Side-chain chemistry of a minibinder against a LytTR family regulator

A helical binder that settles against β-strands must accommodate exposed backbone groups, hydrophobic side chains and charges of both signs within a small area. This is the problem posed by a site on the LytTR family transcriptional regulator of Spirosoma profusum, approached here by the first and third helices of a 65-residue minibinder. All structures and effects on binding are computed, and none is measured.

Target sequence: METIELRGTKSRRRVEIRFIEYCVSDGNYTYVYLKGEQPVLMAKTLLRFAEQLPNFIRIHKGTLVNPAHIIGHRSQKGNVLVCLSGDRALLVSRRRATGFRQQLFGQTN

Starting binder sequence: SKKIIDEVQKKIAKRILIFLFRIGMRMSLDELKSILEIVKKFPDSSSRRNAIIMLNFLISDKENQ

The predicted pose of the binder on its target:
């Protein structure tokens, strides 16, 4: 099982990557949303954290999603709403929608 | 000043968007519409625009089922 270290403000914790649902930037910090747990605020930028998670998809300027947790999606006017387990939903901006589809569903012509 | 109020409202718009990520699917139609009317009054920002897009998705879902 692949694991990654989450560096909180006062603690460090290793978690299995499969339990990370999505991440949201907050300035120089990143909120890491875990399945079945409260989010962890990490003292690392989203960009630097994303380098450790090559299979995750950046769907918004400040949002990184684990594709393993995506259960569905819908499109409206070039934007995509991505549905995750636990009744969570994320927005993929119009600018990023094409790249998102390629990363999630494979090659397009 | 007005500039400070605008910056606070932009931060609120971002927090609303993140809140919608977490619980928007469980919110009622009336709650979603109320939040939409509040967000429409905020100064333009990427967070405001994305929150409106998200709210319109969620409202459409509730109205269709």
């Amino acid at each position: 099982m692949e694991t990654i270290e989450l560096r909180g403000t006062k603690s460090r914790r290793r978690v299995e990557i499969r339990f990370i649902e999505y991440c949201v930037s907050d300035g120089n910090y990143t909120y890491v949303y875990l399945k079945g747990e409260q989010p962890v605020l990490m003292a690392k930028t989203l960009l630097r954290f994303a380098e450790q998670l090559p299979n995750f998809i950046r769907i918004h300027k400040g949002t990184l999603v684990n594709p393993a947790h995506i259960i569905g999606h819908r499109s409206q006017k070039g934007n995509v709403l991505v549905c995750l387990s636990g009744d969570r939903a994320l927005l993929v901006s119009r600018r990023r929608a094409t790249g998102f589809r390629q990363q999630l569903f494979g090659q397009t012509n | 000043s007005k500039k400070i109020i605008d910056e606070v409202q932009k931060k609120i718009a971002k927090r609303i968007l993140i809140f919608l990520f977490r619980i928007g699917m469980r919110m009622s139609l009336d709650e979603l519409k109320s939040i939409l009317e509040i967000v429409k009054k905020f100064p333009d920002s990427s967070s405001r625009r994305n929150a409106i897009i998200m709210l319109n998705f969620l409202i459409s879902d509730k109205e269709n089922q």

Each variant is built on and compared with the reference, the best design up to that point. Target residues are labelled as such, and all others belong to the binder.

1. M25G removes a first-helix side chain that rests against target D87 and A89. With this mutation, recognition of the target is predicted to deteriorate sharply. No reliable pose emerges, perhaps because glycine both gives up the contact surface and loosens the helix.

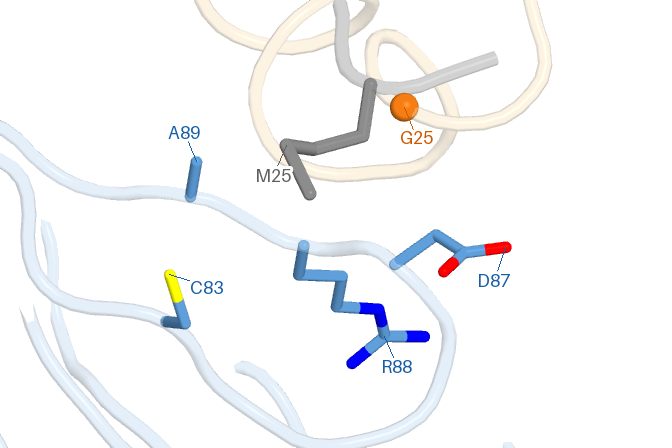
M25G near target D87, R88 and A89, with the old side chain gray, the new one orange and target residues blue. Dashes in these pictures mark polar contacts in a single prediction; the text counts only contacts that most of the models share.

2. R15K alters a first-helix residue with no persistent target contact. By prediction, the variant may well bind about as tightly as the reference, which is retained. Lysine also finds no steady partner and conserves the charge, while M25 additionally meets target C83.

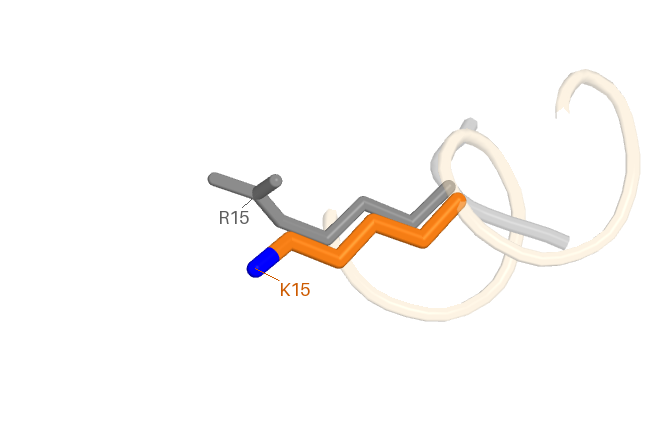
R15K, with no target residue close enough to be drawn.

3. R22I replaces an arginine lying against target Y33 and near the like charge of target R88. The mutation weakens the predicted interaction. The pose becomes uncertain, and the short, branched isoleucine may be unable to reach the tyrosine.

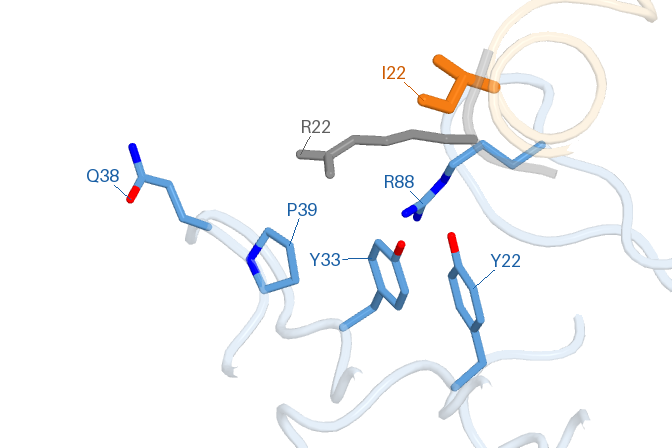
R22I near target Y22, Y33 and R88.

4. I18M/F21G changes I18, which touches target V24, and F21, which touches target L90 and forms a backbone-to-backbone hydrogen bond with target A89. Carrying both, the modelled complex appears more stable and becomes the reference. M18 spans target V24 and Y31, G21 keeps the backbone bond, and R15 gains a salt bridge to target D26. Longer reach or reduced crowding could be responsible.

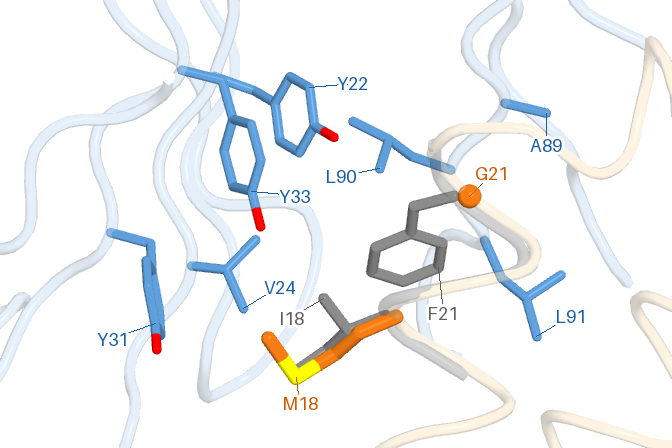
I18M/F21G near target V24, Y31, A89 and L90.

5. M25Y/F57T replaces M25, against target D87 and A89, and third-helix F57, against target S75, Q76, N79, L81 and L91. The variant is expected to fall far short of the reference in binding. Y25 adds target L81, but T57 keeps only that leucine, so the lost ring is a plausible contributor.

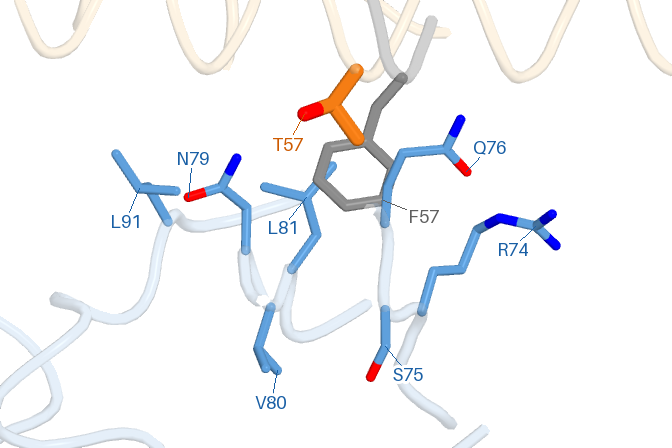
F57T near target Q76, N79, L81 and L91.

6. M25N/N50I exchanges the same methionine and third-helix N50, which hydrogen-bonds to target H60 and touches target L91. Computation places the variant below the reference. N25 bonds to the backbone of target D87 but leaves target A89, while I50 touches the histidine without a hydrogen bond. Either loss could matter.

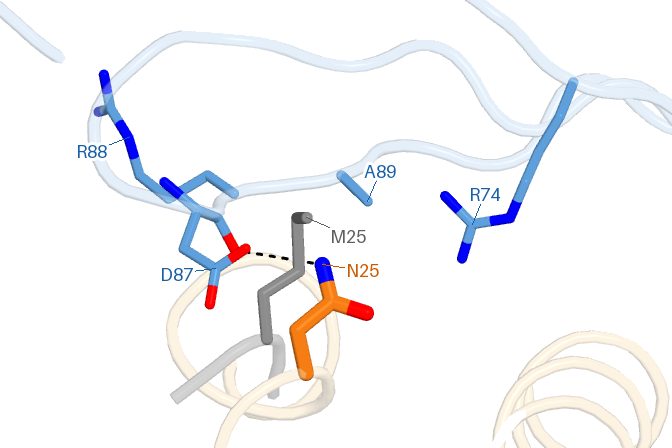
M25N near target D87, R88 and A89.

7. F57T alone replaces the ring spread across the target strands from S75 to L91. Recognition is predicted to deteriorate. Threonine again reaches only target L81 and is probably too small for this surface. The milder loss than in variant 5 suggests that M25Y does additional harm there.

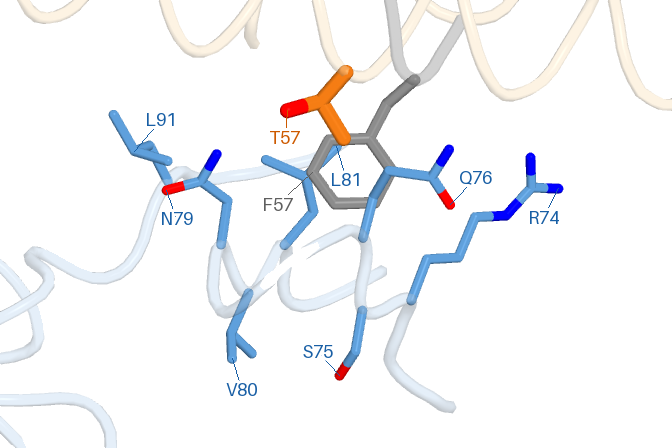
F57T near target S75, Q76, N79 and L81.

8. R15S/F57N removes the same ring and the arginine paired with target D26. The modelled variant may well bind far less tightly than the reference. It has no dependable pose, and although short polar residues presumably replace neither interaction, their separate costs are unknown.

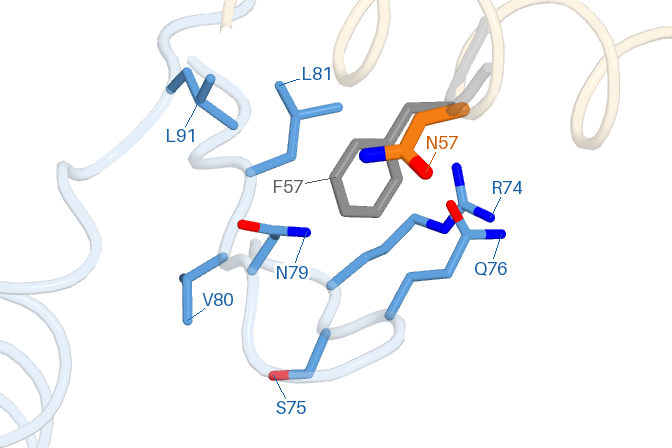
F57N near target Q76, N79 and L81, with the variant laid onto the earlier design's pose.

9. N50D puts a charge on the residue that bonds to target H60 and touches target L91. It strengthens the predicted interaction and is carried forward. Aspartate keeps both partners, so the contacts alone do not explain the gain. A carboxylate may accept the histidine's hydrogen bond more strongly than an amide does.

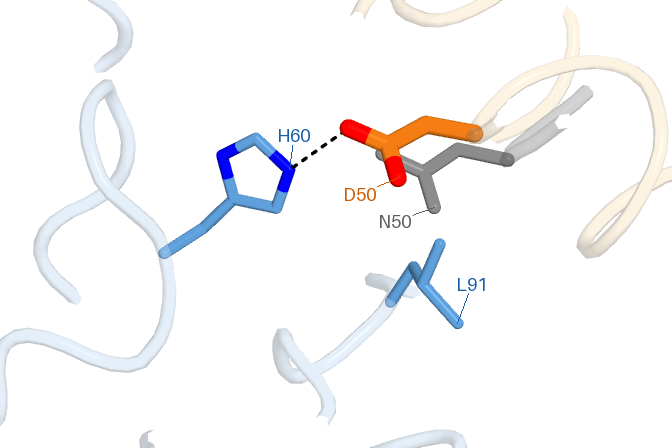
N50D near target H60 and L91.

10. G21Q/M25K changes the glycine bonded to the backbone of target A89 and the methionine against target D87 and A89. The modelled complex appears more stable and becomes the reference. Q21 keeps the backbone bond and reaches target L90, as M54 now does, while K25 keeps methionine's partners. Added packing, a firmer helix or positive charge near the aspartate may help, but neither mutation is isolated.

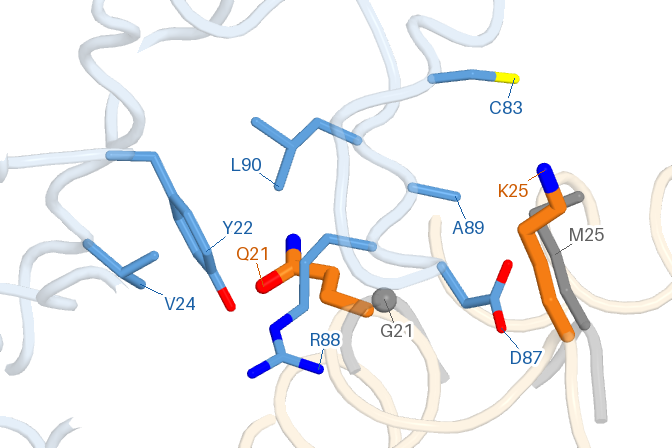
G21Q/M25K near target D87, A89 and L90.

11. R15K/Q21Y alters the salt bridge to target D26 and the glutamine that meets target A89 and L90. Binding is expected to fall far short of the reference. The binder shifts, with Y21 against target L81, D87, R88 and A89 and its backbone bond gone. K15 has no steady partner and K14 releases target S25, losses that a new salt bridge from K25 to target D87 apparently cannot offset.

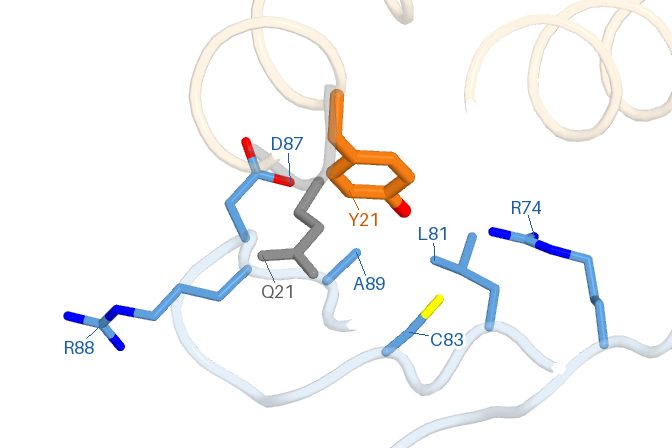
Q21Y near target L81, D87, R88 and A89, with the old binder laid onto the new pose.

12. K14E/F57Y changes first-helix K14, hydrogen-bonded to the backbone of target S25, and F57, now spanning target R74 to L81. Computation ranks the variant below the reference. The binder is displaced, with E14 pairing with target K61, Y57 touching target L81 and A89, and Q21 losing its backbone bond. The charge reversal may draw the first helix out of position.

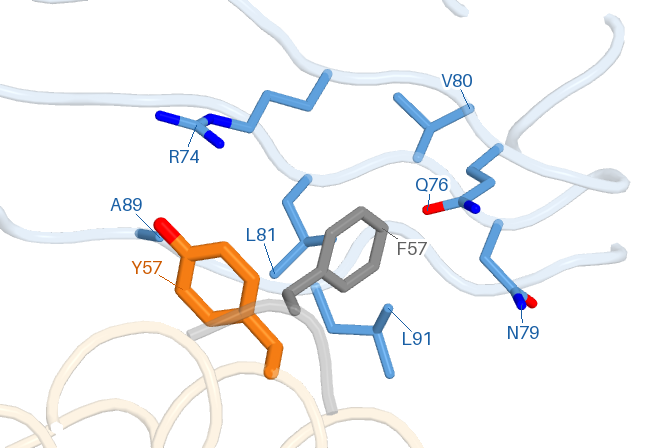
F57Y near target R74, L81 and A89.

13. M54W enlarges a third-helix residue in contact with target L90 and L91. Recognition is predicted to deteriorate. Tryptophan touches target L81 and A89 and bonds to the latter's backbone, but leaves both original leucines, which probably suit a flexible side chain better.

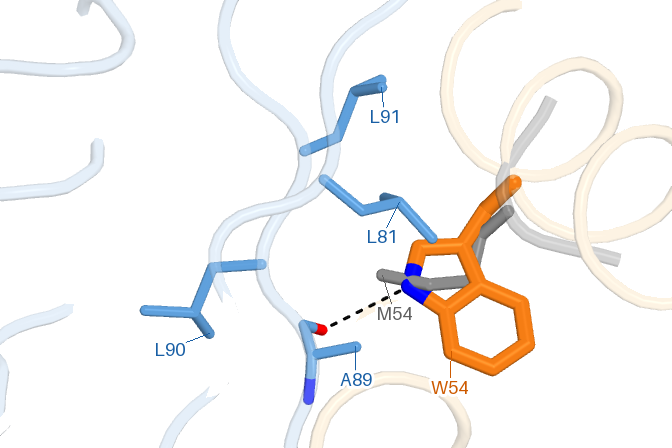
M54W near target L81, A89, L90 and L91.

14. R26Y/I53Y replaces first-helix R26, which bonds to the backbone of target G86 and pairs with target D87 near target R88, and third-helix I53, against target N79 and L91. The modelled variant may well bind less tightly. Y26 hydrogen-bonds to target D87 and Y53 to target R94, perhaps poor compensation for the lost salt bridge and leucine contact.

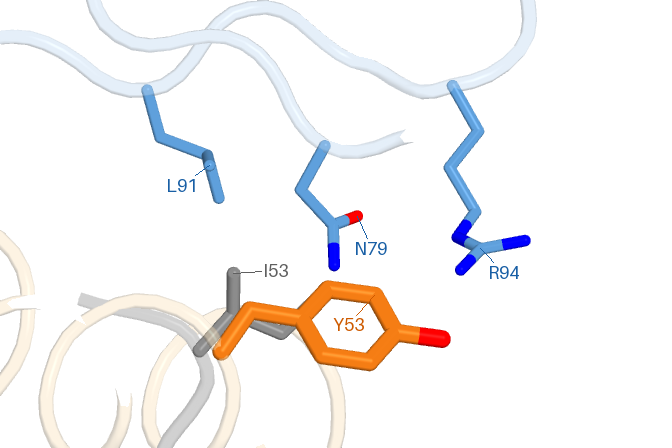
I53Y near target N79, L91 and R94.

15. D50Q/D61M neutralizes two third-helix aspartates, one bonded to target H60 and the other salt-bridged to target R74. The pair weakens the predicted interaction. Q50 keeps the hydrogen bond and M61 still touches the arginine, which points to the loss of charge at one or both positions.

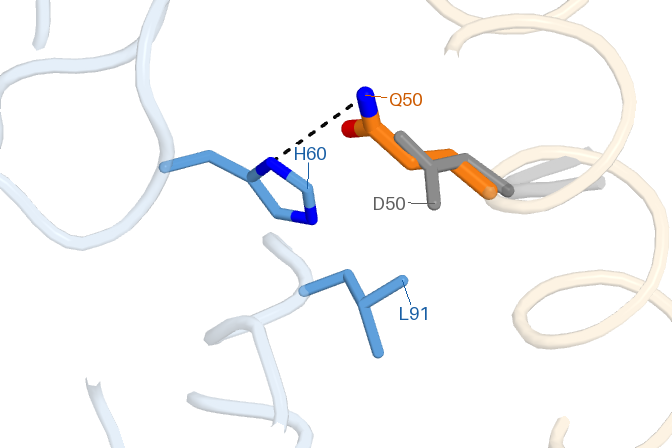
D50Q near target H60 and L91.

16. R22F/F57Y changes R22, which touches target Y33 and makes a backbone hydrogen bond with target R88, and the ring spanning target R74 to L81. The modelled complex appears about as stable as the reference, which is retained. F22 touches both of arginine's partners, and Y57 keeps target R74 and L81. Both aromatics may be tolerated, or their effects may cancel.

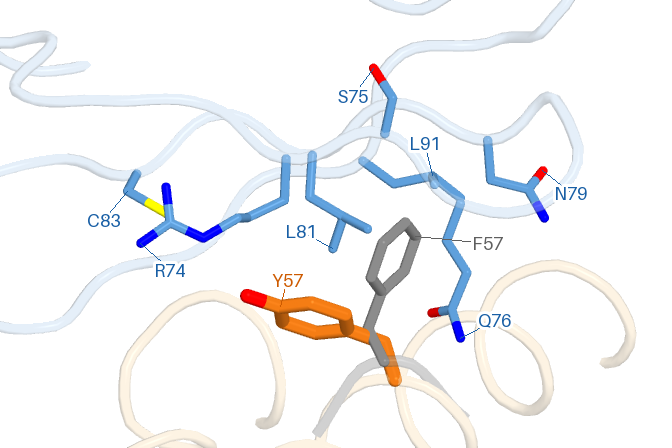
F57Y near target R74, Q76 and L81.

17. M18L/D61Q replaces the methionine against target Y31 and the aspartate paired with target R74. The variant is expected to fall short of the reference in binding. L18 meets target V24 instead, and Q61 only grazes the arginine. Shorter reach, the lost salt bridge or both may be the cause.

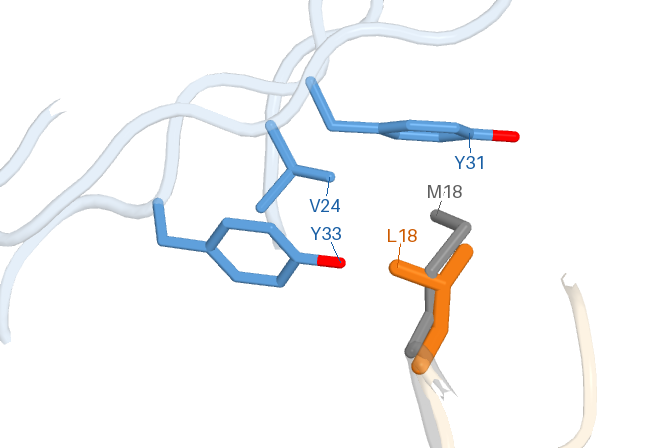
M18L near target V24, Y31 and Y33.

18. K14S/Q21V shortens the lysine bonded to target S25 and the glutamine meeting target A89 and L90. Computation places the variant far below the reference. S14 has no lasting contact, whereas V21 keeps both partners and adds target Y22. The lost lysine bond is a suspect, as is valine's weaker preference for helices.

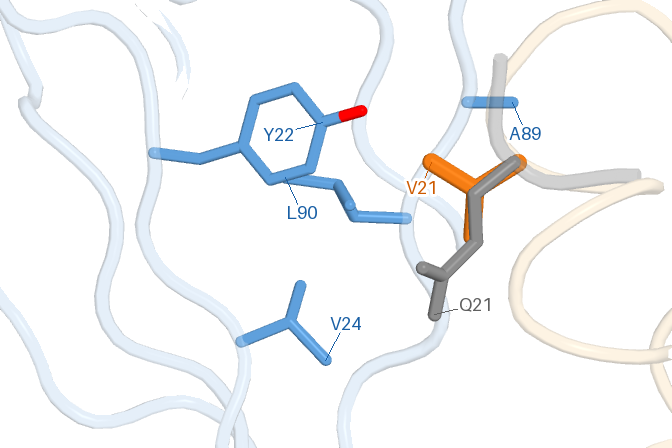
Q21V near target Y22, A89 and L90.

19. Q21Y alone replaces the glutamine that meets target A89 and L90. Recognition is predicted to deteriorate sharply. The binder shifts as in variant 11, losing the links to target A89 backbone, S25, D26 and Y31, so tyrosine suffices for that disruption. Because the original F21 keeps the backbone bond, the hydroxyl or the altered neighbors may matter more than the ring itself.

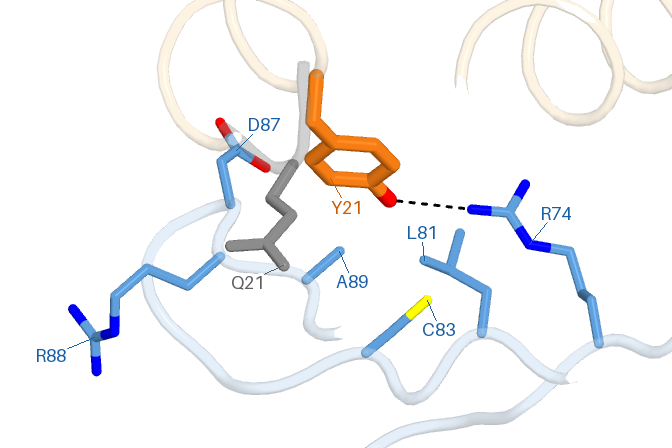
Q21Y near target L81, D87, R88 and A89, with the old binder laid onto the new pose.

The best design is variant 10, which carries I18M/F21Q/M25K/N50D relative to the start. It is predicted to bind far better than the starting design, through a confidently modelled interface.

Final binder sequence: SKKIIDEVQKKIAKRILMFLQRIGKRMSLDELKSILEIVKKFPDSSSRRDAIIMLNFLISDKENQ

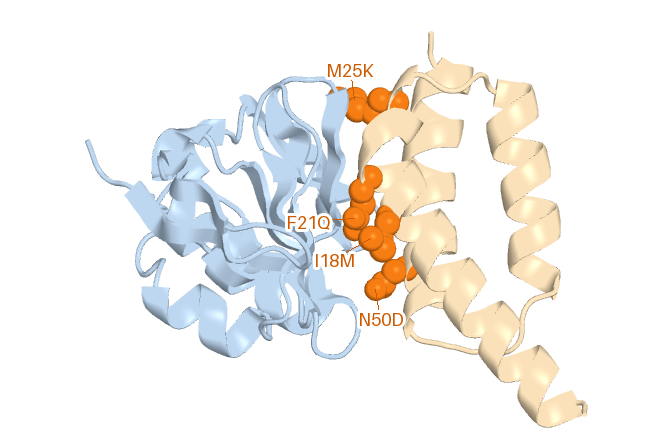
The final complex, with the target pale blue, the binder pale orange and side chains that differ from the start as orange spheres.

On the first helix, the predictions favor keeping the backbone bond from position 21 to target A89, with glutamine there reaching target L90. Long side chains surround it in the best design, with M18 on target Y31, R22 on target Y33 and K25 on target D87 and A89. Basic K14, R15 and R26 engage target S25, D26 and D87, although their individual worth is unresolved.

On the third helix, the predictions favor an aromatic ring at 57 over the target strands around L81, flexible methionine at 54 and aspartate at 50 facing target H60. I53 against target L91 and D61 paired with target R74 also appear worth keeping, on the evidence of double mutants. They disfavor tyrosine at 21, isoleucine at 22, glycine at 25, tryptophan at 54 and small polar residues at 57, and caution against trading salt bridges for neutral contacts.